The target was a bacterial peptidyl-tRNA hydrolase, the enzyme that frees tRNA from unfinished peptide chains. The site was an exposed β-strand together with the helices and loops flanking it, and the binder was a 71-residue miniprotein.

Target sequence: MEETDRSAPKQVIVMRRDLGMRRGKEIAQGAHASMIWLALRIRQPGYTFAEAERRWLDGSFTKVCVRVESEAGRTEFHGVPTPTCCAVGPDYPERIDPITGHLKLL

Starting binder: MLKETEVKVEKGKKGKLSDADKKVVELVMELLWILSKEADFTIKIYQDEDGNYSVKVKNKNGLEIFVAFDN

Predicted structure:
């Protein structure tokens, strides 16, 4: 049995609220962002998971949603899609919190 | 198969990128600046056969961030 460390791995989804996306679109975009790491991993021949990734997948599968306001790239540009959100990790909180710990909950 | 383009972003350095790839990097950097004041990171741009973008960012500490785009 693994000893519980100080923190369990998590993934933080950072959503741009300034874009005014409808609820269904926010859900779809957040789901997409959450899955990108896994999709990219499993396409590599002989893929492996980092320890935090394995624990996250096997454990609580925790996601925390936070929000940002951004003025740059606020409107869609023709021919270039707009970034809507991102997923940080999955990884341990001590590595993630310096990046997202100051952001308000969605 | 995914088309992959790697870009290392360093202060004062310019890469050879298509106009579309340059704009993708610019938009991602604007988002990253809100999250982190770090200026050095690696950006990998992935584009599938339908033209959909996915971006992986790795900072100097190895933390990975995955950016979704409006299709």
């Amino acid at each position: 049995m693994e000893e519980t460390d100080r923190s369990a791995p998590k993934q933080v989804i950072v959503m741009r609220r300034d874009l005014g996306m409808r609820r269904g679109k926010e859900i779809a975009q957040g789901a997409h962002a959450s899955m990108i790491w896994l999709a990219l991993r499993i396409r590599q021949p002989g893929y492996t998971f980092a320890e935090a990734e394995r624990r996250w997948l096997d454990g609580s599968f925790t996601k925390v949603c936070v929000r940002v306001e951004s003025e740059a790239g606020r409107t869609e540009f023709h021919g270039v899609p707009t970034p809507t959100c991102c997923a940080v990790g999955p990884d341990y909180p001590e590595r993630i919190d310096p990046i997202t710990g100051h952001l308000k909950l969605l | 198969m995914l088309k992959e383009t790697e870009v290392k972003v360093e202060k004062g350095k310019k890469g050879k990128l298509s106009d579309a790839d340059k704009k993708v990097v610019e938009l991602v950097m604007e988002l990253l600046w809100i999250l982190s004041k770090e200026a050095d990171f690696t950006i990998k741009i992935y584009q599938d056969e339908d033209g959909n973008y996915s971006v992986k960012v790795k900072n100097k500490n190895g933390l990975e961030i995955f950016v979704a785009f409006d299709n």

Structures and outcomes alike were computed rather than measured, so each change in binding reflects how favorably a predicted interface was judged.

In the starting model, the binder's fourth strand paired with the target's exposed strand, through backbone hydrogen bonds from binder E64, F66, A68 and D70 to the target stretch between T82 and G89. The binder's helix lay alongside, and its turn at N61 and G62 met target R95. Each round made one or more substitutions in the parent, meaning the best binder up to that point.

The first round made F69→Q, and the predicted affinity was lower. The phenylalanine had rested against target P81, T82 and P83. Glutamine reached the same residues, although binder S54 slipped away from target I36. A polar amide was probably a poorer partner for proline rings than an aromatic face.

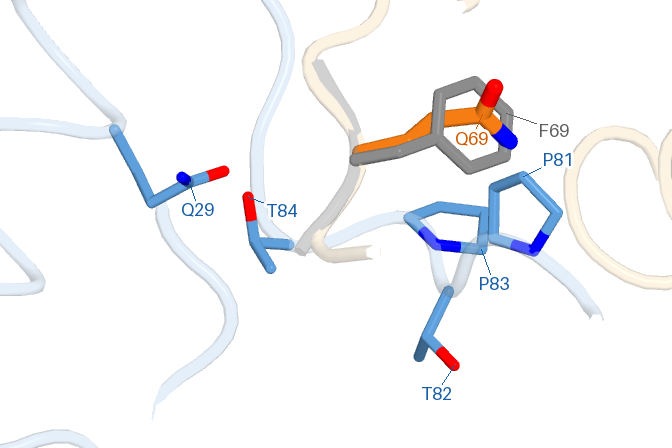
F69→Q beside target P81, T82 and P83, with the old side chain in gray, the new one in orange and target residues in blue. The close-ups each come from a single predicted structure, whose polar contacts are dashed; the text goes by what most predictions agree on, which may be fewer bonds.

I65→A also ranked lower. Isoleucine had spanned target C86 and V88, whereas alanine reached only V88, and binder E30 lost its contact with target A72. The methyl group presumably left this hydrophobic part of the strand underfilled.

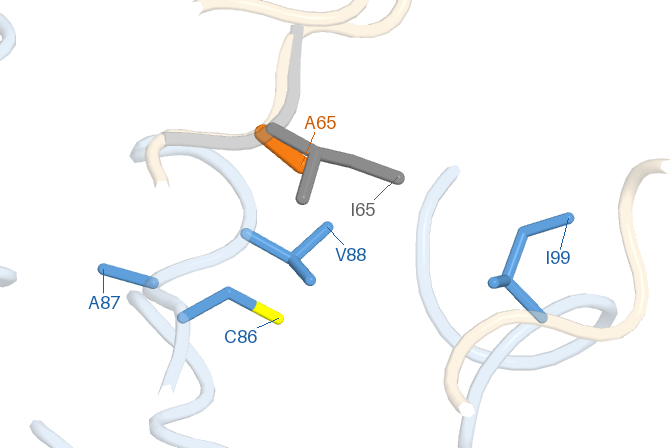
I65→A with target C86, A87, V88 and I99.

The combination K23→R + E64→P + A68→V came out far behind in the prediction. Arginine only grazed target V80, where lysine had packed. Proline kept a backbone bond to target G89 but gave up the glutamate's salt bridge to target R41, and binder G62 let go of target R95. Valine retained the alanine's contacts and added packing on target C85. Proline fits poorly in a paired strand, and valine may have crowded target H32 and A33, but their effects could not be separated.

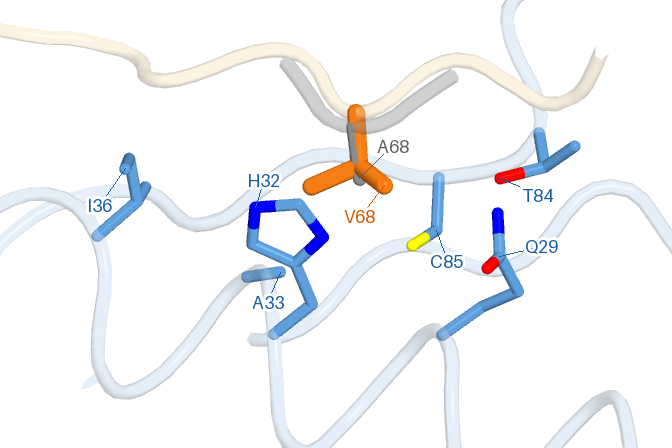
A68→V among target H32, A33, T84 and C85.

Next, L27→I + L63→N + F69→I was predicted to weaken binding. Binder L63 had nestled among target V88, D91, I96 and I99; asparagine kept only I99 and added a hydrogen bond to the backbone of target R95. Binder position 27 exchanged target G73 for F77, while I69 kept the ring's partners. Either the polar group at 63 or the missing ring at 69 could have been responsible.

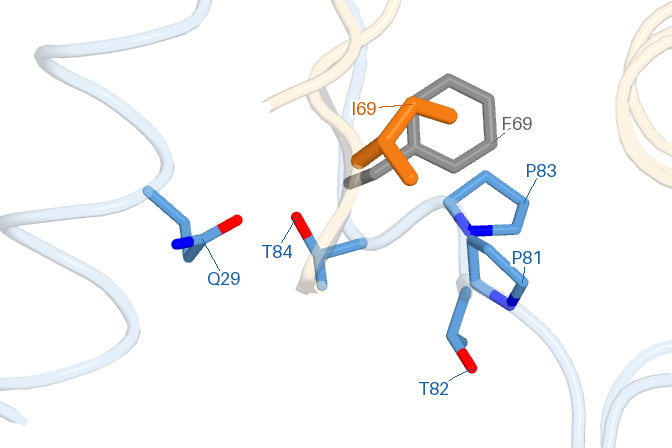
F69→I alongside target P81, T82 and P83.

N61→D left the ranking about where it was. This loop residue bonded to target R95 through its backbone, which aspartate did too, so the side chain seemed to matter little.

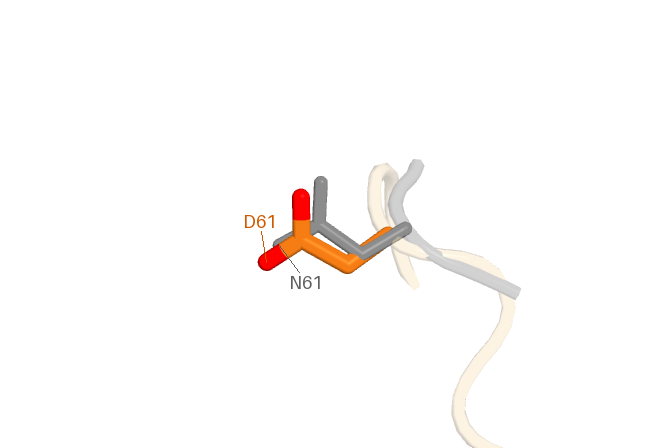
N61→D, with no target residue near enough to be drawn.

With L63→V, predicted affinity was essentially unchanged. The shorter branch left target V88, D91 and I96 and lay against R95 and I99, while binder S36 and I65 also closed in on target I99 and binder L35 gained a backbone bond to target H102. Those gains may have offset the loss.

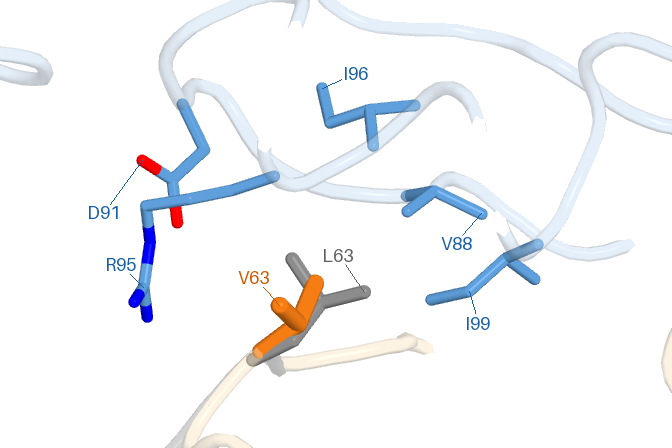
L63→V near target V88, D91, R95, I96 and I99.

D70→S ranked level with the parent. The salt bridge to target K25 became a hydrogen bond, and the backbone pairing with target T82 held. Elsewhere, binder E30 formed a salt bridge with target R74, possibly compensating.

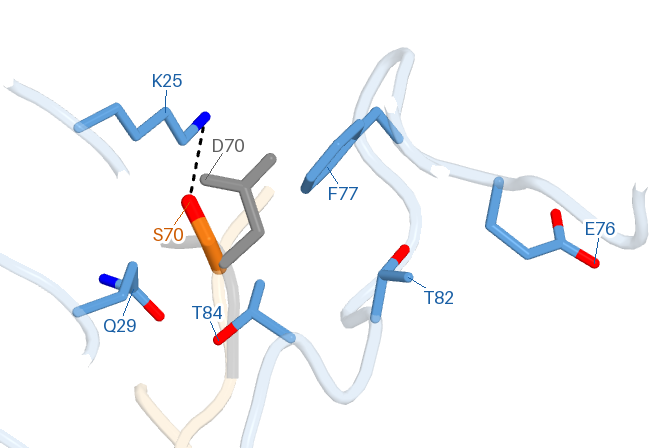
D70→S with target K25, Q29, F77 and T82.

For G62→P, the predicted affinity was far lower. Glycine's backbone bond to target R95 vanished, as did that of neighboring binder N61, and proline found no lasting contact of its own. With no amide hydrogen and a narrow range of backbone angles, proline probably could not reproduce the turn.

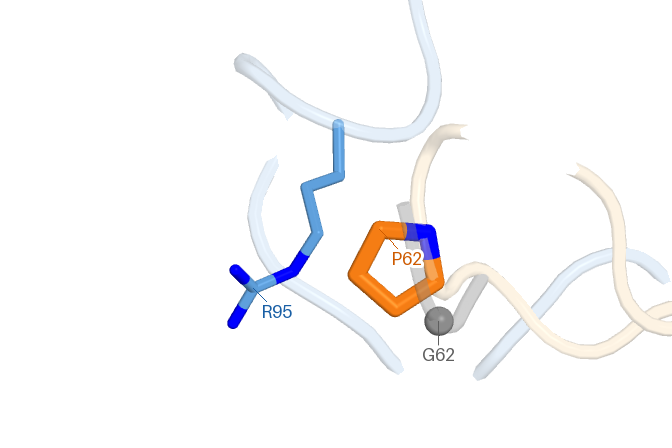
G62→P next to target R95.

L31→I + L63→I + E64→D came out behind in the prediction. Binder I31 gained packing on target P83, and I63 took up the same partners as the tolerated valine. Aspartate, one methylene shorter than glutamate, lost the salt bridge to target R41 yet stayed near the negative charge of target E53. That made position 64 a plausible cause, though it was not tested alone.

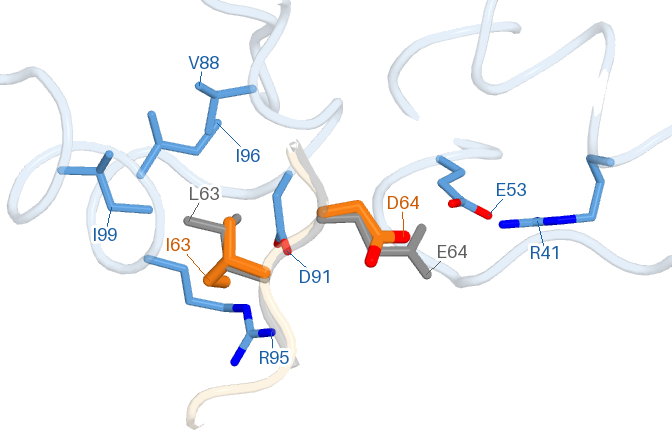
L63→I and E64→D with target R41, E53, R95 and I99.

V24→I + L27→R + I34→L, all in the helix, ranked higher and replaced the starting design as the parent. Binder V24 had only brushed target V80, whereas isoleucine settled on target P81. Arginine kept the leucine's packing on target P83 and added a salt bridge to target E76, a natural use of a long aliphatic stem with a charged tip. Binder L34 met target V68 and S70 as isoleucine had, and the binder's L35 and S36 picked up target H102 and I99, respectively. The credit belonged to the set as a whole.

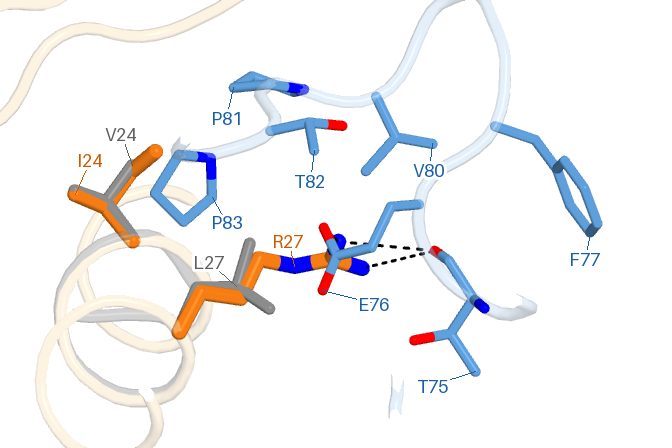
L27→R and V24→I beside target E76, V80, P81 and P83.

On this parent, K56→M + N61→D + F66→I made no appreciable difference to the prediction. Isoleucine held on to target I36 and W37 and the backbone bond to A87, trading target L40 for A33, so an aromatic ring did not appear essential there. Methionine scarcely reached target L40, and D61 kept its backbone bond. Binder E64 gained a hydrogen bond to target W37, while binder G62 lost its bond to target R95.

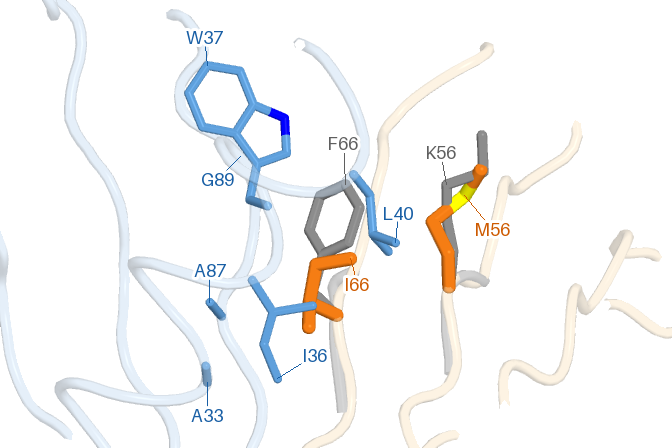
F66→I and K56→M with target A33, I36, W37 and L40.

L31→A + S54→T + I65→V was predicted to weaken binding greatly. In the parent, L31 leaned on target R16 and C86; alanine hardly touched the target, and binder L34 and L35 lost their packing on target V68, S70 and V14. Binder T54 and V65 kept their predecessors' partners. The pattern suggested that the helix had lost a support at 31, although the smaller side chain at 65 may have contributed.

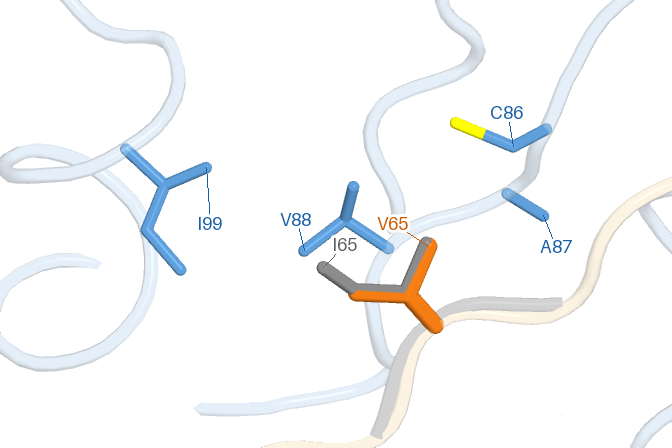
I65→V beside target C86, A87, V88 and I99.

K56→F ranked lower. Neither lysine nor phenylalanine made a persistent contact with the target, but binder L2, S54 and A68 lost their packing on target R43, I36 and H32, respectively. The bulky ring may have acted indirectly, altering how the sheet sat against the target helix.

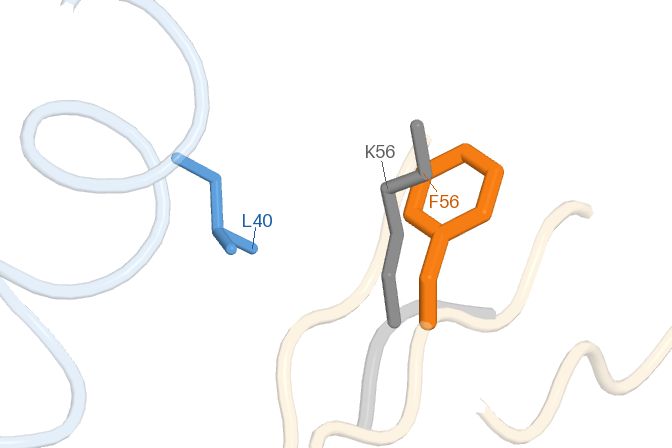
K56→F near target L40.

Y46→F came out even with the parent in the prediction. Both rings lay on target L40, which suggested that the hydroxyl added little.

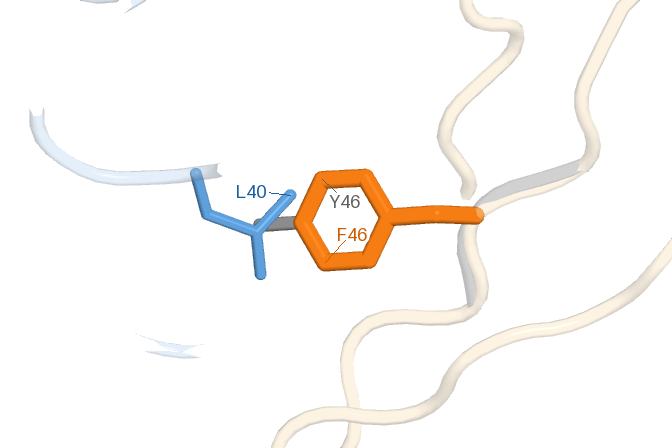
Y46→F beside target L40.

After F69→S, the predicted affinity was lower. Serine merely skimmed the surface where phenylalanine had covered target P81, T82 and P83. Together with the glutamine result, this pointed to a preference for a broad, nonpolar side chain over the prolines.

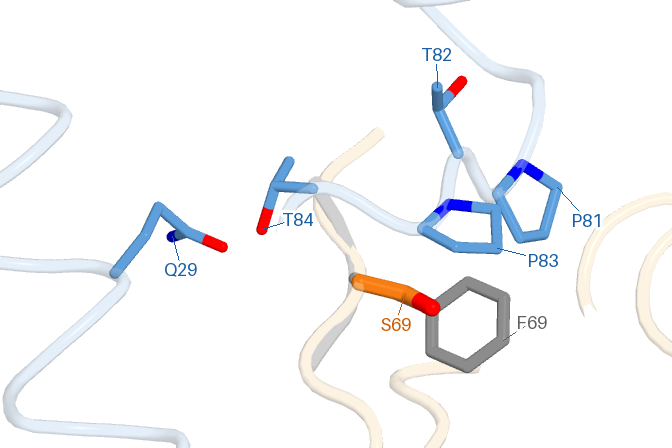
F69→S with target Q29, P81, T82, P83 and T84.

L31→V + Y46→F + N61→L ranked about the same as the parent. Valine left target R16 and C86 but found P83, retaining some packing where alanine had not. Binder F46 stayed on target L40, and L61 still bonded to target R95 through its backbone. Binder L34 lost target S70, while binder N71 gained a backbone bond to target G79.

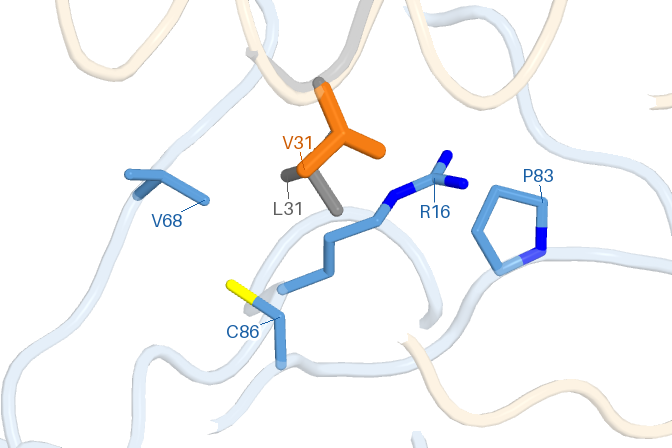
L31→V among target R16, V68, P83 and C86.

S54→M was predicted to strengthen binding and was carried forward. Serine had already touched target I36, and methionine kept that partner, probably covering more of the hydrophobic helix face with its long, flexible chain. Binder N71 also paired with target G79, but that bond had appeared in the previous round without a net gain, so improved packing was the likelier explanation.

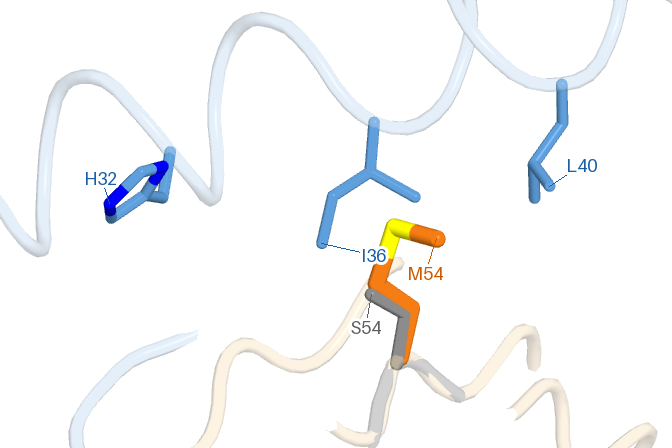
S54→M with target H32, I36 and L40.

Y46→F + L63→V + D70→N fell behind this new parent in the prediction. Asparagine reduced the salt bridge with target K25 to a hydrogen bond and left target Q29 and F77 for T84. Binder R27 also lost its salt bridge to target E76, and binder N71 came off target G79. Binder F46 and V63 made the same contacts as when each had been neutral alone in earlier parents. Suspicion therefore fell on asparagine or on the combination, though lost charge was not a sufficient explanation, since serine had been tolerated at 70.

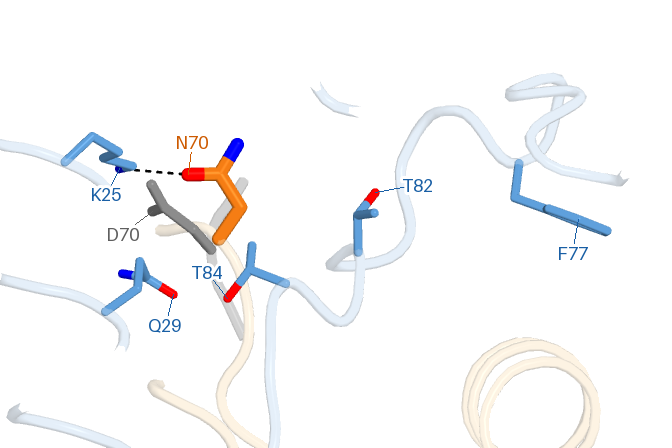
D70→N beside target K25, Q29, F77, T82 and T84.

The best design overall was thus the one carrying V24→I + L27→R + I34→L + S54→M. It ranked higher than the starting binder, and its interface was predicted with confidence.

Final binder: MLKETEVKVEKGKKGKLSDADKKIVERVMELLWLLSKEADFTIKIYQDEDGNYMVKVKNKNGLEIFVAFDN

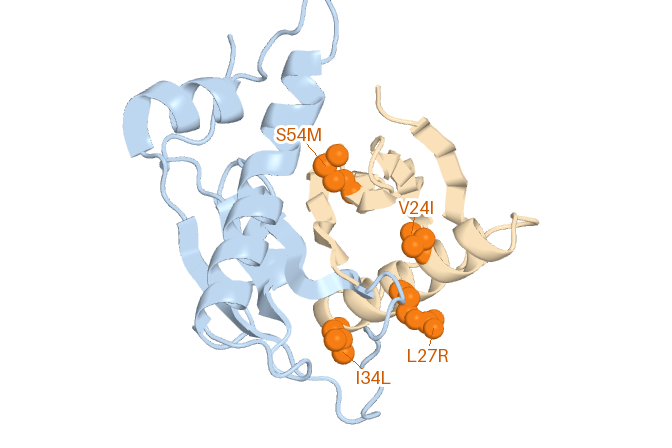
The whole final complex, with the target in pale blue, the binder in pale orange and the side chains that differ from the start as orange spheres.

Taken together, the predictions favored a binder strand paired along target T82 to G89, entered through a glycine at binder position 62. Along that strand they favored isoleucine at 65 over target C86 and V88, a sizeable hydrophobic residue at 66 against target I36 and W37, and phenylalanine at 69 on the target's prolines. The best design also kept a nonpolar residue at 63, a small alanine at 68 and aspartate at 70 near target K25, where serine also served. Glutamate remained the safest choice at 64, although its salt bridge to target R41 was absent from the final model.

Around the strand, the predictions favored methionine at binder position 54 against target I36, an aliphatic side chain larger than alanine at 31, and the binder's I24, R27 and L34 as a group, with the arginine reaching target E76. Binder position 61 accepted quite different side chains, and 46 took either aromatic ring tried. The clearest things to avoid were proline at 62, alanine at 65, polar residues at 69 and phenylalanine at 56. Proline or aspartate at 64, asparagine at 63 or 70, valine at 68 and alanine at 31 were also suspect, but appeared only alongside other substitutions.